Client: The site on my target, a DUF3617 family protein from Achromobacter, offers a strand with backbone groups to satisfy, amid a mix of polar and greasy side chains. How does a minibinder suit both kinds of chemistry?

The target sequence is: MRSLAVFLLLALQATSAVAETQADTSVARAVQGGRWTDGAVTGAYRIVVEEVGFEHVSCRVQIQWIASASPGRPAKLVAEQTFAELSTTFWSCGQRMQSVLVTGNVLKVQATHAYSGEPCIFTAKLGKPGRYQNEGCSNEKPAIKAGVE

My 94-residue starting binder is: NLIELLLEKADLGDIEARITDGSVDGGTVTVTLELDITEDQAEEAKDRFIAAAQELIAENPDVERVNITFSAPFDIGGEQVLLIYRMTVRRLPQ

Predicted complex (target, then binder):
């Protein structure tokens, strides 16, 4: 009787097997602003910010060039670059959207060093599609208005 | 249509959704959507899409991978912000 019961339990386990899956998820946020011109084409910058795991990158910032719609042509992503000077180091982005600003062709990102807690405002000068220049990091006071929380 | 079946399984109820891109290719189902939701609803929608993708894979042996991207616009602090959820559900090898 024990041997039959064990065999039946093993058979039930085999018949109840289902396909196994793995789910990988991420959440990003995007802010669009500024303006660029390249010949007759104009557009805006879109900044995509994602917090990633602790495998050497805490904050990933991507710069997208979005060409404006024109007759016969919808708005379109025409170039993308990773802001490498921020994204390949140990910086955490701010939790508020005010920590990412695009004014004209200047990108500013407020960040905090993951180990020291030191604040920094990363600045990049954005150019024509696919081009940007890192202008470095400053320890200036964050540009967040008091009482906006 | 596997994309329509995926959306049925997600059971979004009254949530307005717009498919902006979709394909079925070589066992991979890909869909991109815009949702009219609150931030609280976004986490629930994510969970529903994951479960729907798992069910689609279980019921359709030819489906190996489901890629889902949805976005929702919000006004945060006077700025328009787009939240972008990305999910990949894949069949594990056996």
């Amino acid at each position: 009787m024990r041997s039959l019961a064990v065999f039946l339990l093993l058979a039930l386990q085999a018949t109840s097997a289902v396909a196994e899956t793995q789910a990988d998820t991420s959440v990003a946020r995007a802010v669009q602003g500024g303006r660029w011109t390249d010949g007759a084409v104009t557009g805006a910058y879109r900044i995509v910010v994602e917090e990633v795991g602790f495998e050497h990158v805490s904050c990933r910032v991507q710069i997208q060039w979005i060409a404006s719609a024109s007759p016969g042509r919808p708005a379109k992503l025409v170039a993308e670059q990773t802001f490498a000077e921020l994204s390949t180091t140990f910086w955490s982005c701010g939790q508020r959207m005010q920590s990412v600003l695009v004014t004209g062709n200047v990108l500013k990102v407020q960040a905090t060093h993951a180990y020291s807690g030191e604040p920094c405002i990363f600045t990049a000068k954005l150019g024509k599609p696919g081009r940007y220049q890192n202008e470095g990091c400053s320890n200036e006071k964050p540009a967040i208005k008091a009482g906006v929380e | 249509n596997l994309i329509e079946l995926l959306l049925e399984k997600a059971d979004l109820g009254d949530i307005e959704a717009r498919i902006t891109d979709g394909s079925v290719d070589g066992g991979t189902v890909t869909v991109t959507l815009e949702l009219d939701i609150t931030e609280d609803q976004a986490e629930e929608a994510k969970d529903r899409f994951i479960a729907a993708a798992q069910e689609l894979i279980a019921e359709n042996p030819d489906v190996e991978r489901v890629n889902i991207t949805f976005s929702a616009p919000f006004d945060i602090g006077g700025e328009q912000v787009l939240l972008i959820y990305r999910m990949t559900v894949r069949r594990l090898p056996q």

Consultant: Every structure and outcome here is computed rather than measured. In the starting model, the binder's fourth strand pairs backbone to backbone with the target from E20 to A30. The binder's second helix rests against target T21 and T25, while binder I76 and V81 touch M97 in a target loop.

Client: I need something at least as good as the start. Does a variant with V to I at position 31, A to Q at position 58 and E to N at position 79 clear that bar?

Consultant: Yes, it is predicted to surpass it by far, and all three mutations carry forward. Binder I31, like the valine, has no stable target contact. Q58, on the binder's second helix, newly reaches target V18 and the A19 backbone. On the fourth strand, binder E79 only grazes target V31 and L101, whereas N79 settles against them and hydrogen-bonds to the V102 backbone. A neutral amide plausibly suits that greasy patch better than a charge, though no mutation is isolated here. Binder E39 also gains a salt bridge to target R96 and a hydrogen bond to the M97 backbone.

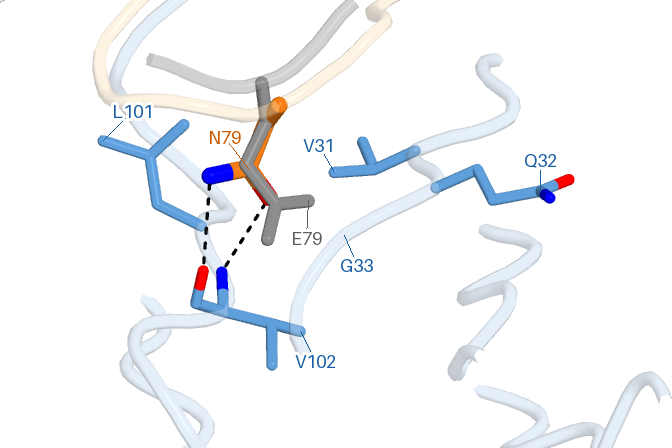
E to N at position 79 near target V31, Q32, G33, L101 and V102, with the old binder laid onto the new pose, the old side chain gray, the new orange and target residues blue. Throughout, dashed lines are the polar contacts of just the one model drawn; the text follows the consensus of the predictions, so the two can differ.

Client: Does binding get worse or better with Q to A at position 58?

Consultant: Most likely neither, by prediction. Alanine gives up the contacts with target V18 and the A19 backbone, merely brushing A19. Binder Q58 stays, but the earlier gain probably comes from one or both of its companion mutations.

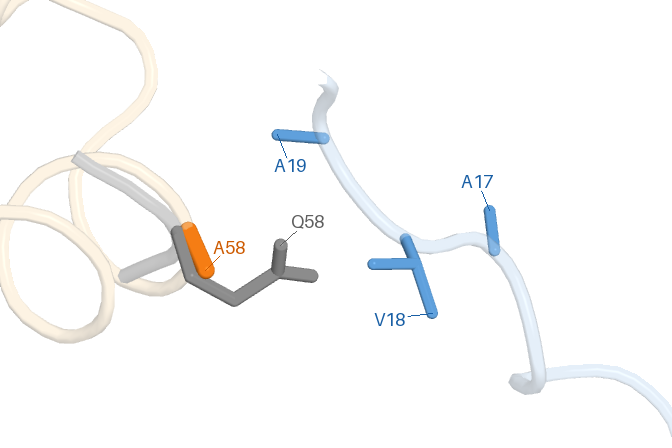
Q to A at position 58, beside target A17, V18 and A19.

Client: Where does F to Y at position 74, with N to F at position 79 and L to R at position 92, land relative to the best design so far?

Consultant: Far below it in the predictions. Binder Y74 still touches target M97, and R92 keeps the leucine's contacts with target E20 to Q22. However, binder F79 loses the patch around target V102, and binder E39 releases target R96 and M97. Those losses may explain the drop, without singling out one mutation.

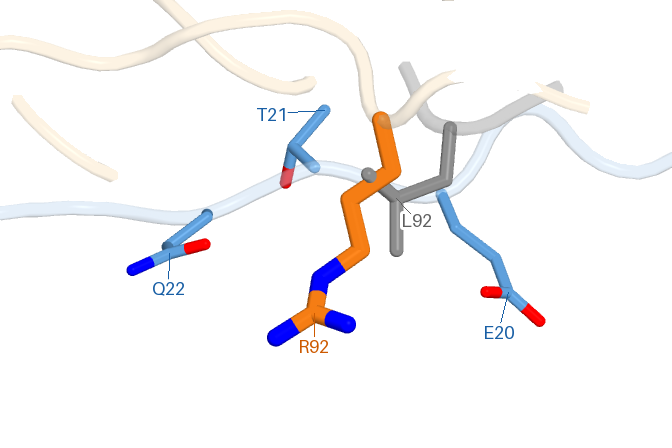
L to R at position 92, beside target E20, T21 and Q22.

Client: Does E to Q at position 39, with D to N at position 40 and L to M at position 92, at least equal the best design so far?

Consultant: Yes, it is a predicted match, though it is not adopted. Both helix positions lose their salt bridges to target R96, suggesting these are dispensable. Binder Q39 still touches target M97 and finds a backbone hydrogen bond at Q95, while binder M92 preserves the leucine's contacts.

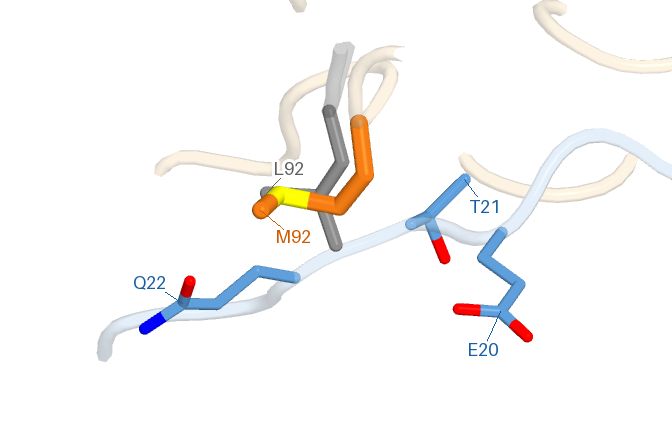
L to M at position 92, beside target E20, T21 and Q22.

Client: Is binding worse or better with E to W at position 39, L to Q at position 83 and Y to L at position 85?

Consultant: Much worse, the predictions say, and the binder sits differently. Binder W39 lies against target M97, Q98 and L101 without the glutamate's polar bonds. Binder Q83 trades target R29 for V31 and bonds to the M97 backbone, while binder L85 adds target R29 and M97 to its V27 contact. New contacts need not mean a better fit.

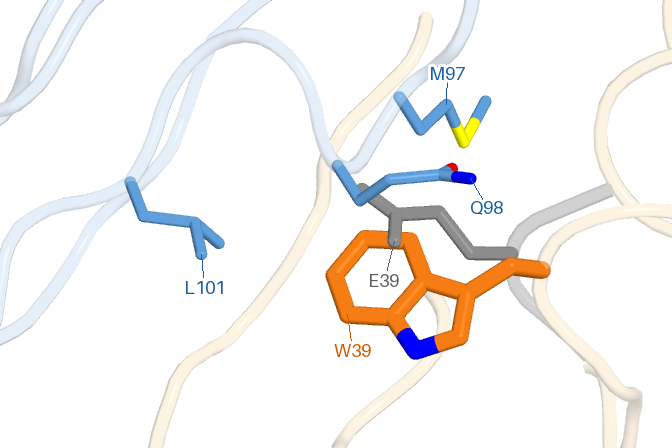
E to W at position 39 near target M97, Q98 and L101, with the old binder laid onto the new pose.

Client: Where does I to Y at position 57 land?

Consultant: Below the best design so far, as modelled. Binder I57, on the second helix, rests on target T21; tyrosine meets A23 instead, and binder Q54 loses its hydrogen bond to T21. The strand pairing slips by two residues, so binder I84 faces target A30 rather than A28. The ring may be too bulky for the original arrangement.

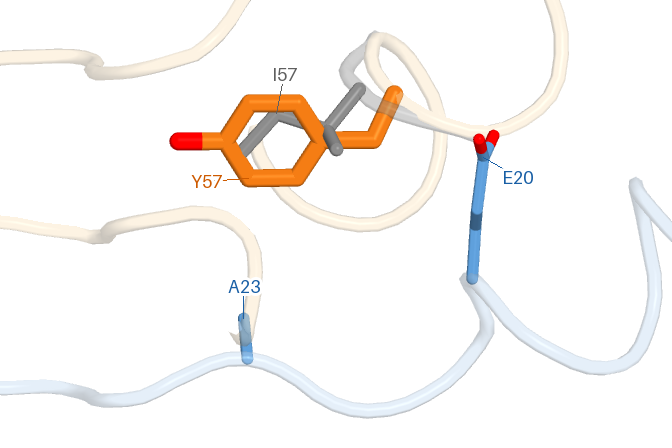
I to Y at position 57 near target E20 and A23, with the old binder laid onto the new pose.

Client: Does Y to Q at position 85 meet the standard of the best design so far?

Consultant: Yes, it is predicted to exceed it, and the mutation carries forward. The tyrosine leans on target V27, whereas glutamine hydrogen-bonds to the target's S26 backbone, and binder L83 moves from target R29 onto V27. A slimmer, polar side chain may reinforce the strand pairing while its neighbour covers the valine.

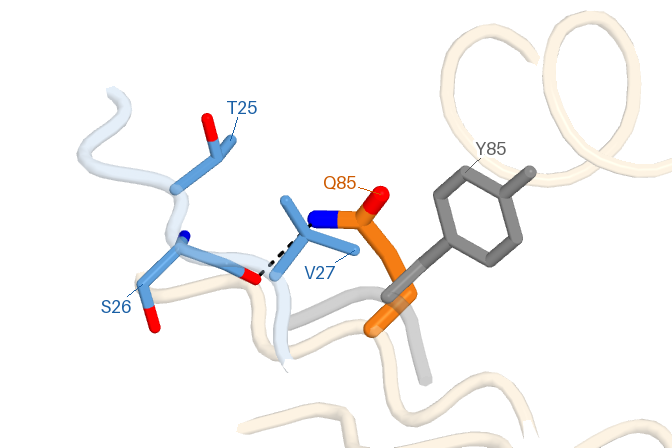
Y to Q at position 85, beside target T25, S26 and V27.

Client: Which way does binding go with E to I at position 39, N to D at position 79 and I to F at position 84?

Consultant: It is expected to get far worse. Binder I39 touches target M97 but has no polar group to bond with. Binder D79 leaves the patch around target V31 for T103, and binder F84 pairs with target A30 instead of A28 as the strand slips. A charge at 79 may be unwelcome, but the causes are entangled.

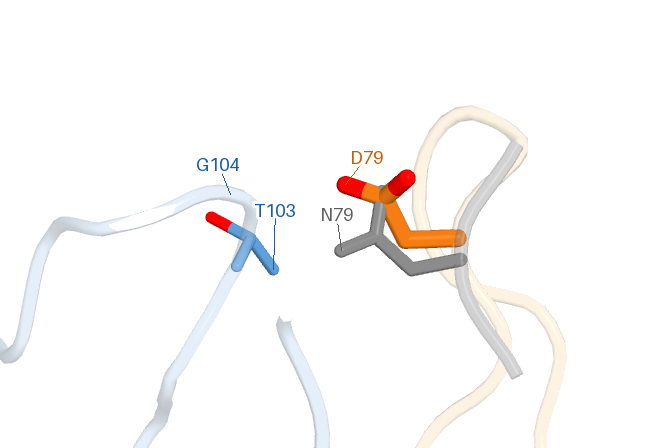
N to D at position 79 near target T103 and G104, with the old binder laid onto the new pose.

Client: How does I to V at position 57, with F to I at position 74 and R to E at position 91, compare with the best design so far?

Consultant: It is computed to land far below. The smaller binder residues V57 and I74 lose target T21 and M97 respectively, and binder E91 loses the arginine's faint contact with target A19 to T21. The binder shifts, perhaps because support weakens at both ends of the interface.

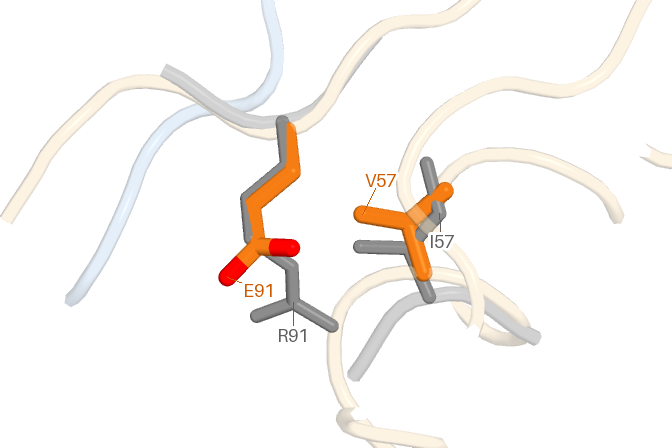
R to E at position 91 and I to V at position 57, with the old binder laid onto the new pose and no target residue near enough to draw.

Client: Does M to R at position 87 clear the bar?

Consultant: No, it is predicted to fall short. Both side chains touch target T25, but with arginine, binder Q85 loses its bond to the target's S26 backbone and binder L83 leaves target V27. The long, charged side chain seems to unsettle its strand neighbours.

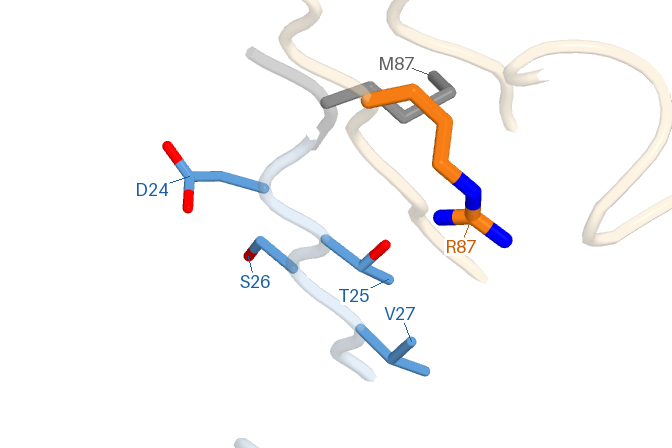
M to R at position 87, beside target D24, T25, S26 and V27.

Client: Does binding weaken or strengthen with F to L at position 74, R to L at position 90 and L to V at position 92?

Consultant: It weakens greatly, by prediction. Binder L74 no longer reaches target M97. Binder L90 and V92 keep their backbone bonds but lose side-chain contact with target Q22, and binder N79 comes off target V31 and L101. Intact pairing at these positions appears insufficient alone.

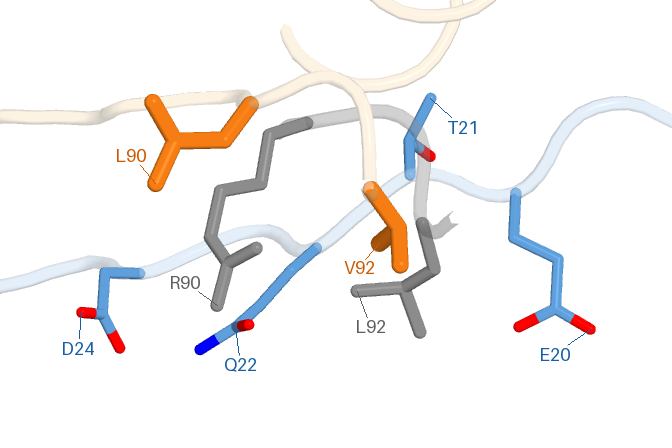
L to V at position 92 and R to L at position 90, beside target E20, T21, Q22 and D24.

Client: Where does I to L at position 76, with I to Q at position 84 and R to D at position 91, stand?

Consultant: Far below the best design so far, as computed. Beforehand, binder I76 touches target M97, Q98 and L101, binder I84 pairs with target A28, and binder R91 skims target A19 to T21. The variant cannot be placed reliably, so contacts do not explain the result.

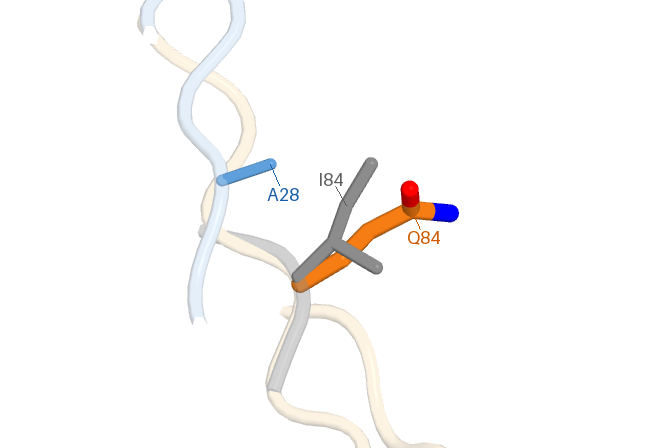
I to Q at position 84 near target A28, with the variant laid onto the earlier design's pose.

Client: Is T to L at position 88 at least as good as the best design so far?

Consultant: Yes, it is predicted to match, so binder T88 stays. The bond to target D24 runs through the backbone, which either residue supplies. Binder R90 gains a salt bridge to D24 without evident benefit.

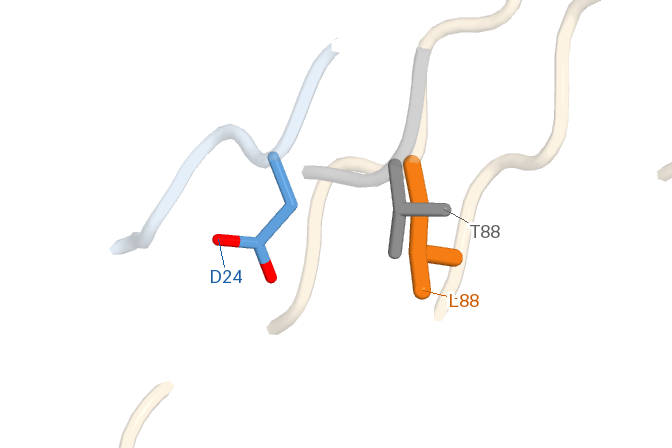
T to L at position 88, beside target D24.

Client: Is E to M at position 39 worse or better for binding?

Consultant: Far worse, in the model. Methionine touches target M97 and Q98 but loses the R96 salt bridge and the M97 backbone bond. The binder shifts, and its Q54 and I57 leave target T21. Since the glutamine variant holds up, hydrogen bonding probably matters more here than charge.

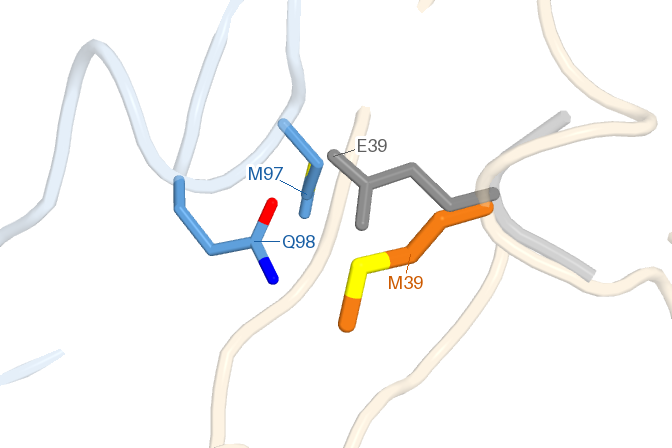
E to M at position 39 near target M97 and Q98, with the old binder laid onto the new pose.

Client: Where does I to V at position 76 land?

Consultant: On par, by prediction, so binder I76 stays. Valine reaches the same target residues, M97, Q98 and L101, from the third strand, suggesting the extra carbon adds little.

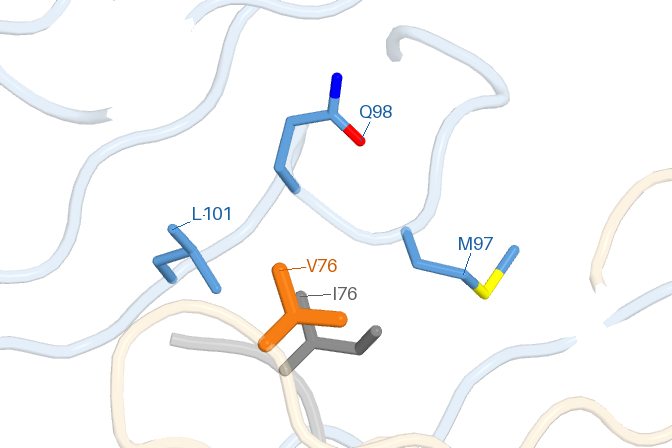
I to V at position 76, beside target M97, Q98 and L101.

Client: Which design is best overall?

Consultant: The one with V to I at position 31, A to Q at position 58, E to N at position 79 and Y to Q at position 85. It is predicted to bind far better than the start, with a confidently modelled interface.

Its sequence is: NLIELLLEKADLGDIEARITDGSVDGGTVTITLELDITEDQAEEAKDRFIAAAQELIQENPDVERVNITFSAPFDIGGNQVLLIQRMTVRRLPQ

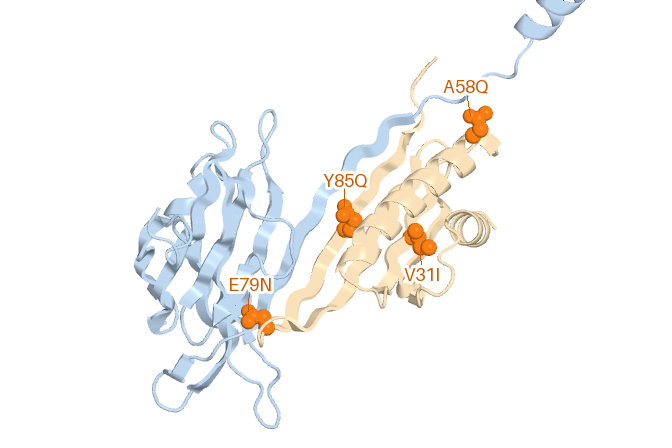
The whole final complex, with the target pale blue, the binder pale orange and side chains that differ from the start as orange spheres.

Client: So what does this target want from a binder?

Consultant: The predictions favor backbone pairing from binder Q80 to L92 along target Q32 to E20, with side chains that keep it in register. They favor a hydrogen-bonding residue at binder position 39, glutamine over tyrosine at 85, methionine over arginine at 87, and isoleucine over tyrosine at 57, against target T21. Less certainly, because the mutations come in groups, they favor a neutral amide at binder 79 and an aromatic ring at 74 against target M97.

Binder position 76 accepts isoleucine or valine, and 58 and 88 tolerate the changes tried. The predictions argue against a purely hydrophobic residue at 39, a bulky ring at 57 and arginine at 87, and against trading the strand's register for new contacts.